# Substitutions in a minibinder against a YceI-like protein

The target was the lipid/polyisoprenoid-binding YceI-like domain-containing protein from Burkholderiales.

Target sequence: MARLVPGQGRIAFVTKQMGVPVEGTFQRFDAQIAFDPKKPEGGSVALQIDVGSATLGLPQSDAELPKPAWFDAARFPKASFQSNAIKATGGGHFEVMGKLTIKGTAQNVTVPVDIAQSGGQSVATGTLTLQRLAFKVGDGEWTDTSMVGDDVQVQFKLVLTGLGPL

Starting binder sequence: IVRQFERVIRLFRNHPDLKKEIEKHLRKYKEGKLTDDQAQRKIDFMDVVYEIMKGRGLIPPNAS

Co-folded model of the target and the binder:
Amino acid sequence: MARLVPGQGRIAFVTKQMGVPVEGTFQRFDAQIAFDPKKPEGGSVALQIDVGSATLGLPQSDAELPKPAWFDAARFPKASFQSNAIKATGGGHFEVMGKLTIKGTAQNVTVPVDIAQSGGQSVATGTLTLQRLAFKVGDGEWTDTSMVGDDVQVQFKLVLTGLGPL
Amino acid sequence: IVRQFERVIRLFRNHPDLKKEIEKHLRKYKEGKLTDDQAQRKIDFMDVVYEIMKGRGLIPPNAS
């Protein structure tokens, strides 16, 4: 089993607020990773994100994120991803297919992941674009995409130990 | 509220596309399609976006 290195890595999300890209992060997340880069089809990835840890670095905006119109953290404290298939696409690149659940809604996604190894550590990075309205994040009056865009770009960096060599 | 929309429209004068979107919300308010609370929440959101842009140097053209 690979392990996240505490205090390293990053899960960021970029929204467009009236066309202006605004970056937030999730401060707390955990993963369970059983993956051999040489035998990717036998691997599994599970990720849990504490949505209450979301911050835009803007206190007024941060106070809104856990509310029912947004993440509804009281009812849905964690977003989760569970892989169901992993395949290599060459050169340290992988596709991780699985189910992403946010605010109680599940969607099948394919996550492109790049893995680089150095100094006994592996760094998994990638970018995934989601539609927030598919998860009902920012509902009601906030479905107006001229205020907050539907596309949310998720950028991740996971720093791992215990991953086998590429 | 109309005066607040007009204030925010002036804040975004250097960004014609944003100004145009704010004007659409003002028109909706004048047509009775937004409650006072809904209009105020949009104004507050627009003020936050302005402060973000200002902090990034996107508002003062002579500072960028």

Every structure and binding outcome here came from computation, not from measurement.

## Step 1: H25R

The H25R variant brought no gain and no loss in predicted binding. On the binder's second helix, His25 rested against target Met147. Arginine kept that contact and added a salt bridge to target Asp144 and a hydrogen bond to Ser146. Meanwhile, binder Lys42 left target Met147 and paired with Glu141. The new polar contacts may have been offset by the lost packing, and the starting design remained the incumbent.

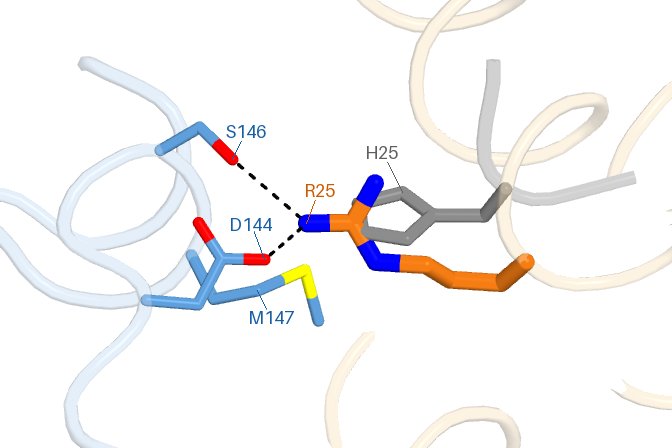
H25R is shown with the old side chain in gray, the new one in orange, and target Asp144, Ser146 and Met147 in blue. Throughout, dashed lines are the polar contacts of just the one model drawn; the description keeps to bonds found in a majority of the models.

## Step 2: E21D

The computed verdict on E21D was essentially unchanged binding. Binder Glu21, also on helix 2, only grazed target Ser146, and the shorter aspartate did the same. Binder Val49 lost touch with target Val20 at no evident cost. The substitution was not kept.

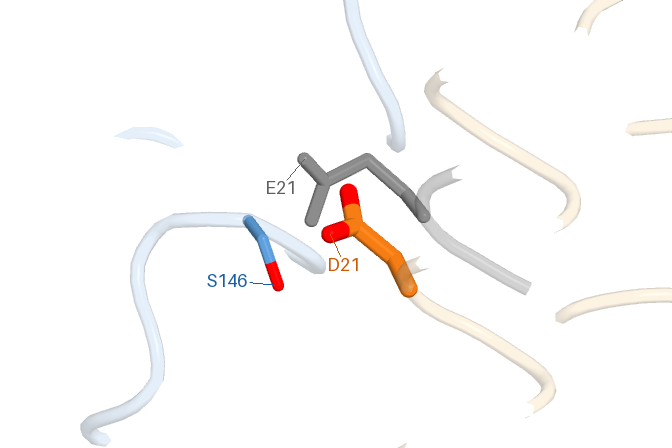
E21D is shown beside target Ser146.

## Step 3: E21I

From what the model said, E21I likely enhanced binding. Isoleucine settled against target Ser146, which glutamate had hardly reached. Nearby, binder Lys24 gained a salt bridge to target Asp144 and a hydrogen bond to Ser146, while binder Lys42 bonded to the backbone of target Glu141. Binder Val49 again lost target Val20.

Since aspartate had not helped, a reasonable inference was that an uncharged, branched side chain suited this acidic loop better, and perhaps freed Lys24 to engage it. E21I became the incumbent.

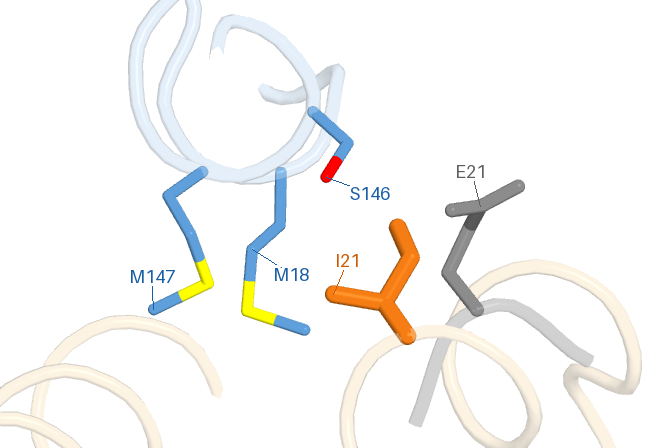
E21I is shown with target Met18, Ser146 and Met147.

## Step 4: D44E

D44E seemed to leave predicted affinity intact. Asp44, on the binder's third helix, made only glancing contact with target Gln60. Glutamate offered an extra methylene of reach but formed nothing more substantial, so the incumbent stayed.

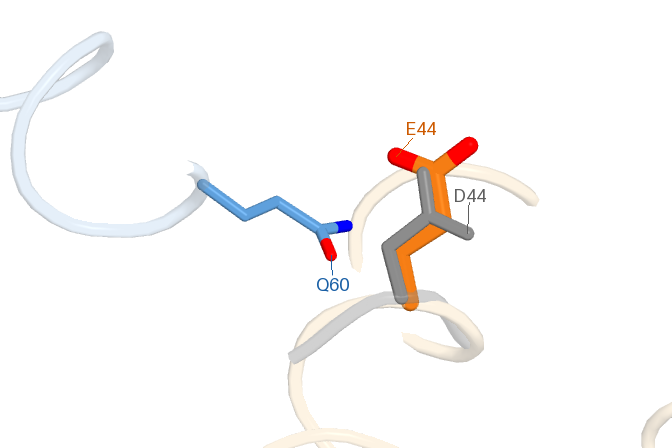
D44E is shown beside target Gln60.

## Step 5: L18Q

The L18Q variant was a keeper, predicted to bind the target better. Binder Leu18, on helix 2, lay against the target's loop residue Met18. Glutamine preserved that contact and added a hydrogen bond to the Met18 backbone. Loops often leave backbone groups available to a partner, and satisfying one without sacrificing packing probably explained the gain. The incumbent now carried L18Q+E21I.

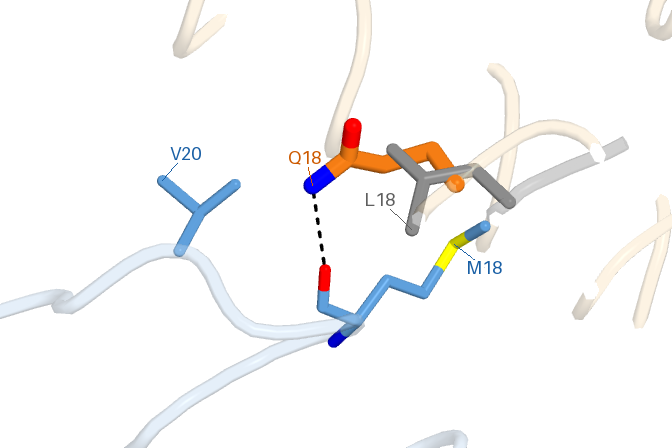
L18Q is shown with target Met18 and Val20.

## Step 6: H25K

For H25K, the modelled verdict was unchanged binding. In this incumbent, binder His25 already hydrogen-bonded to target Asp144 as well as touching Met147. Lysine kept the packing and made a salt bridge to Asp144, but binder Lys24 lost its links to target Asp144 and Ser146. The neighboring lysines apparently competed for the same carboxylate. His25 was retained.

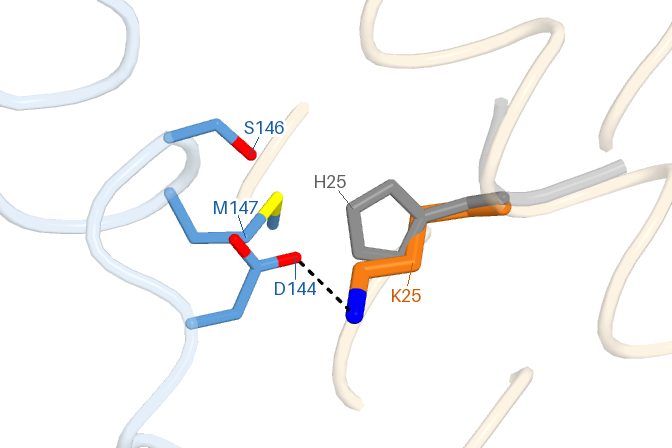
H25K is shown with target Asp144, Ser146 and Met147.

## Step 7: K24R

According to the model, K24R likely had no effect on binding. Arginine reproduced what binder Lys24 did from helix 2, bridging to target Asp144 and hydrogen-bonding to Ser146. Either long, positive side chain appeared adequate, and lysine stayed.

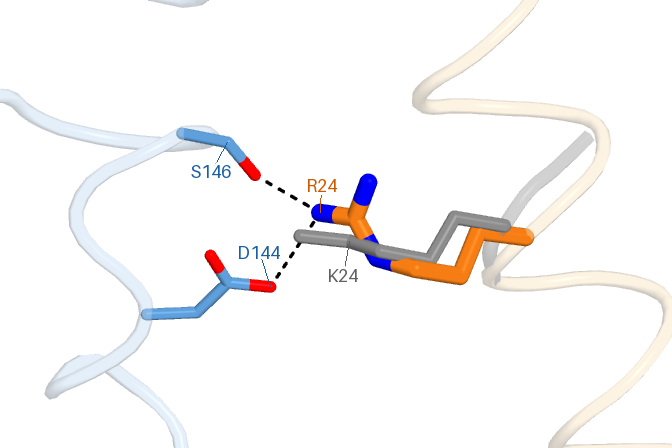
K24R is shown with target Asp144 and Ser146.

## Step 8: V49Q

V49Q seemed to diminish predicted affinity. In the incumbent, Val49 on binder helix 3 nestled against target Gln17, Met18 and Val20. Glutamine kept Gln17 and Met18 and bonded to the Gln17 backbone, but gave up Val20. Binder Val48 also picked up a contact with target Gln60.

Losing Val20 had been tolerated earlier, so the likelier cost was placing a larger, polar amide in a mostly nonpolar patch, where the hydrogen bond may not have repaid the loss of water. Valine was retained.

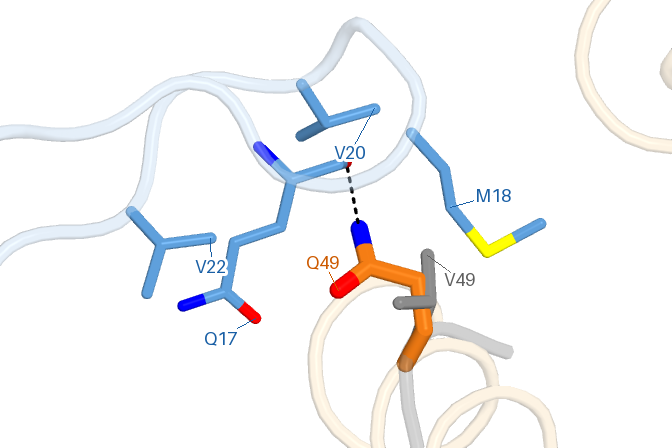
V49Q is shown with target Gln17, Met18, Val20 and Val22.

## Step 9: F45L

The F45L variant neither gained nor lost in computed binding. From helix 3, binder Phe45 spanned target Gln17, Met18, Trp142, Met147 and Val148. Leucine reached only Trp142 and Met147, while binder Arg41 came to rest against target Trp142. The ring's wider reach therefore looked dispensable, but the incumbent was left as it was.

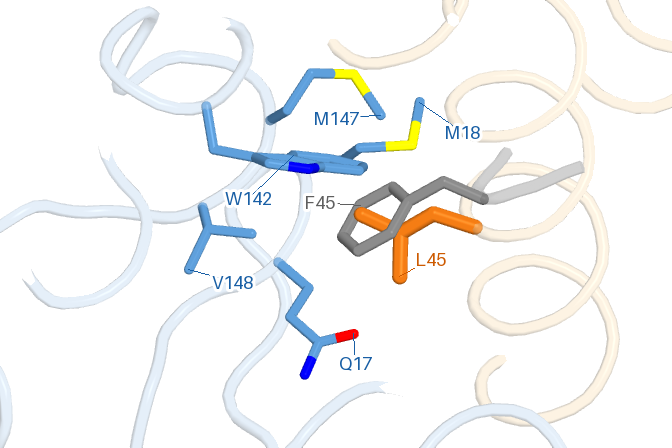
F45L is shown with target Gln17, Met18, Trp142, Met147 and Val148.

## Step 10: F45Y

The verdict on F45Y was no real change in predicted binding. Tyrosine preserved all the packing of binder Phe45 and added a hydrogen bond to the backbone of target Met147, a residue that binder Ile21 now touched too. The bond may only have covered the cost of taking a hydroxyl out of water. The substitution was not carried forward.

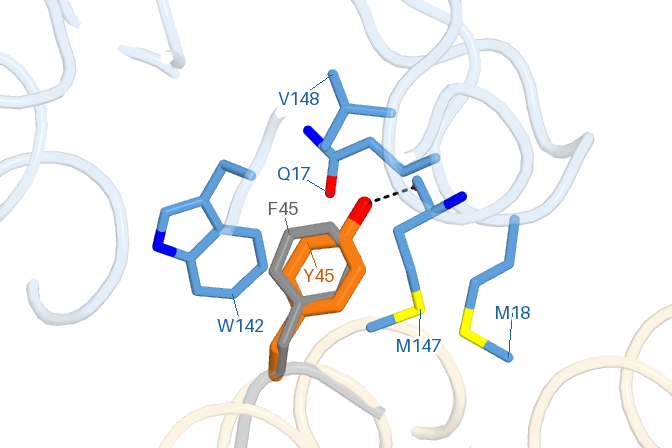
F45Y is shown with target Gln17, Met18, Trp142, Met147 and Val148.

## Step 11: K42L+F45L

The model indicated that K42L+F45L likely enhanced binding. Binder Lys42, on helix 3, had held target Glu141 through a salt bridge and a backbone hydrogen bond while lying against Trp142 and Met147. Leu42 surrendered the polar bonds but fitted against the same residues. Binder Leu45 again covered target Trp142 and Met147, and binder Ile21 gained contact with Met147.

F45L alone had been neutral on the same background, which pointed to K42L, either by itself or in partnership with Leu45. Leucines a helical turn apart plausibly matched the greasy tryptophan and methionine surface well. Both joined the incumbent.

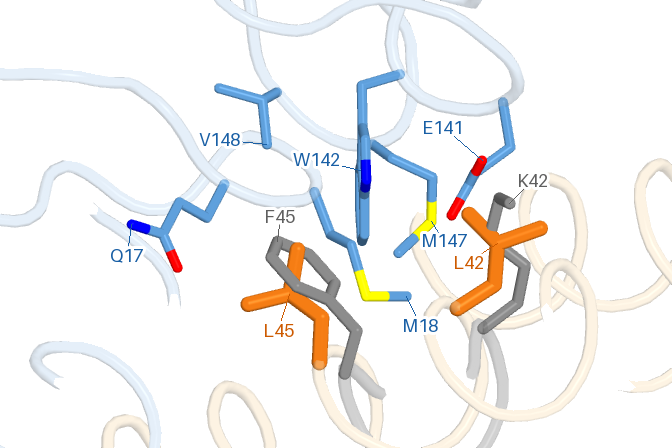
K42L+F45L is shown with target Gln17, Met18, Glu141, Trp142, Met147 and Val148.

## Step 12: H25N+L42K

H25N+L42K appeared to lower computed affinity. Binder Asn25 scarcely reached target Asp144 and Met147, losing histidine's hydrogen bond and packing. Binder Lys42 regained its bond to the target Glu141 backbone, though not the salt bridge, and still lay against Trp142 and Met147. Binder Ile21 slipped off target Met147.

Restoring lysine alone would have recreated the step 9 variant, so that reversal could account for a drop, and any added harm from H25N was unresolved. Neither substitution was kept.

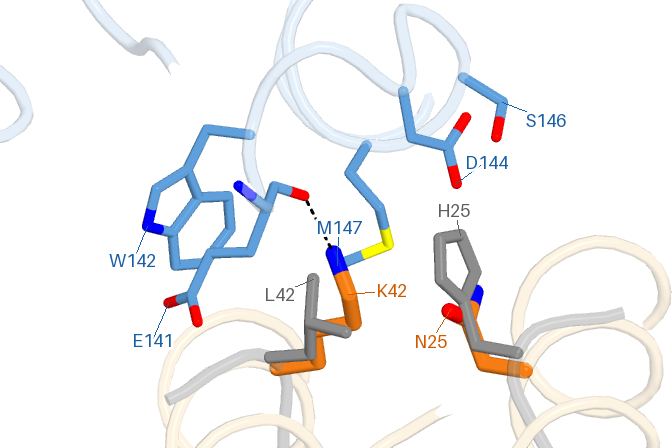
H25N+L42K is shown with target Glu141, Trp142, Asp144, Ser146 and Met147.

## Step 13: Q38E

The Q38E variant came out even in predicted binding. Binder Gln38, on helix 3, leaned on target Glu141. Glutamate maintained the contact while bringing like charges together. Solvent might have screened the repulsion, but the contacts did not explain the tolerance. Gln38 stayed.

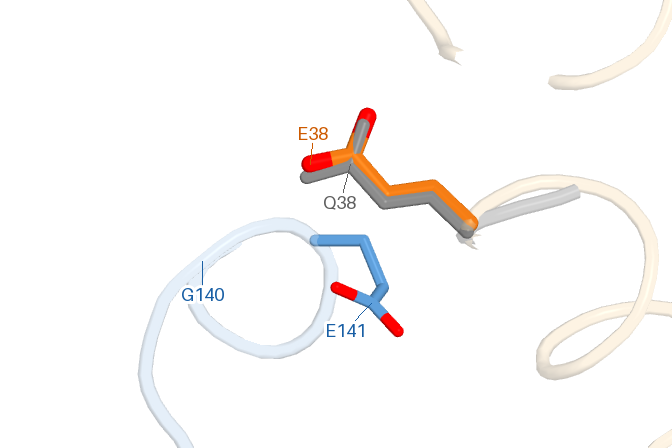
Q38E is shown with target Gly140 and Glu141.

## Step 14: I22V+Q38E

The computed verdict on I22V+Q38E was unchanged binding. Trimming binder Ile22 to valine on helix 2 nearly removed its contact with target Met18, but binder Phe12 came into contact with that methionine, possibly compensating. Binder Glu38 again sat against the like-charged target Glu141. The incumbent held.

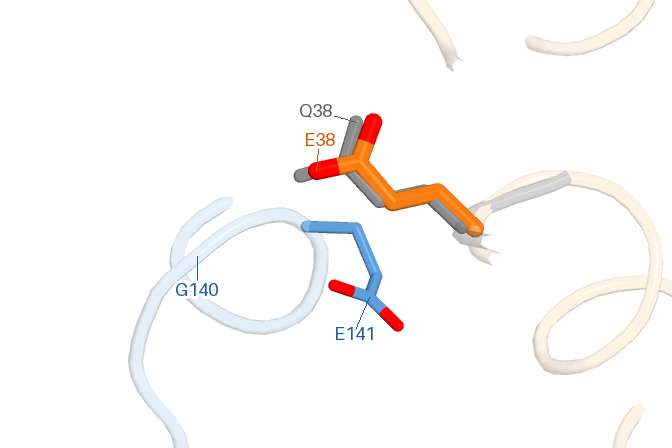
Q38E is shown beside target Gly140 and Glu141.

## Step 15: R41K

Going by the model, R41K likely made no difference to binding. Binder Arg41, on helix 3, formed a salt bridge with target Glu141. Lysine paired with target Glu64 instead, close to the positive target Lys67. Exchanging acidic partners looked like an even trade, and arginine remained.

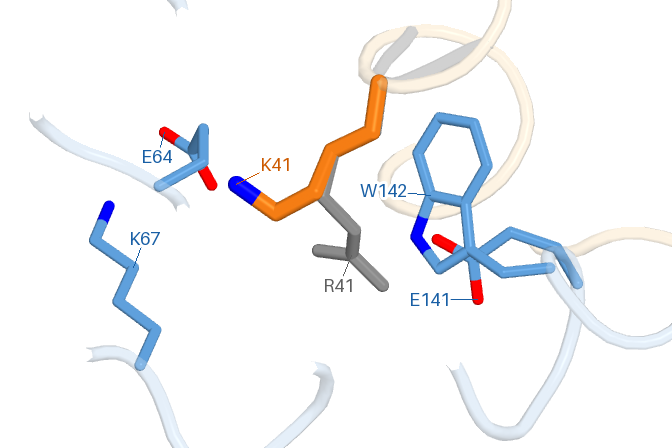
R41K is shown with target Glu64, Lys67, Glu141 and Trp142.

## Step 16: Q18W

Q18W seemed to weaken modelled affinity. Like binder Gln18, tryptophan touched target Met18 and hydrogen-bonded to its backbone, and it also reached Val20. However, binder Ile21 lost target Met147. The bulky indole may have disturbed how helix 2 sat, although the local contacts alone gave no clear reason for the decline. Glutamine was retained.

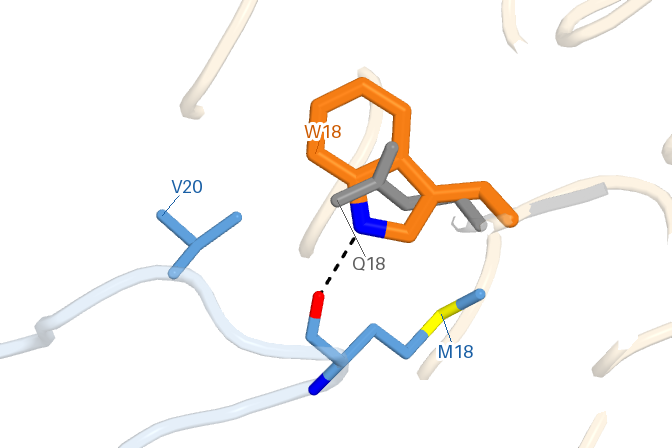
Q18W is shown with target Met18 and Val20.

## The final design and what the target favored

The best design was the incumbent from step 11, L18Q+E21I+K42L+F45L. It ranked far above the start in predicted binding, and its interface was modelled with confidence.

Final binder sequence: IVRQFERVIRLFRNHPDQKKIIEKHLRKYKEGKLTDDQAQRLIDLMDVVYEIMKGRGLIPPNAS

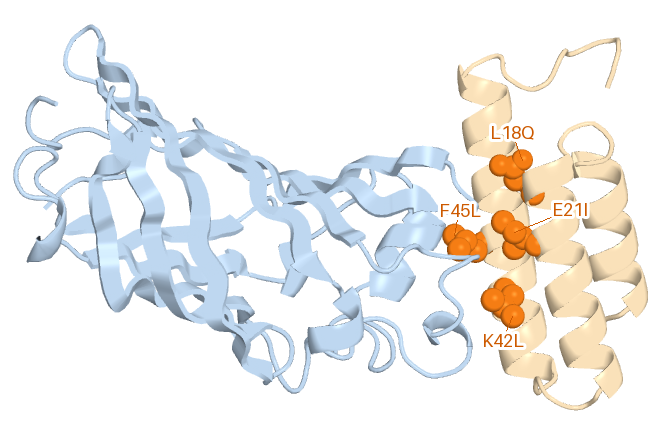
The whole final complex is shown with the target in pale blue, the binder in pale orange, and the side chains that differ from the start as orange spheres.

The predictions favored a nonpolar face on binder helix 3. Leu42 and Leu45 covered target Trp142 and Met147, although position 45 had done equally well with aromatic side chains alongside Lys42. Binder Met46 lay against target Met18 and Met147, and the small Val49 against target Gln17, Met18 and Val20. Further along, and never varied, binder Ile52 met target Val22 and Leu58, binder Met53 met target Val20, and binder Arg56 bonded to the target Pro21 backbone.

On binder helix 2, the predictions favored glutamine at 18 to reach the target Met18 backbone, and isoleucine over an acid at 21. Binder Lys24, His25 and Lys28 supplied positive charge or hydrogen bonding to target Asp144, and making position 25 more basic added nothing.

The choices predicted to be worth avoiding were a polar glutamine at binder position 49, a bulky tryptophan at 18, and a return to lysine at 42. An extra hydrogen bond or salt bridge was no guarantee of a predicted gain, particularly when it displaced an existing contact.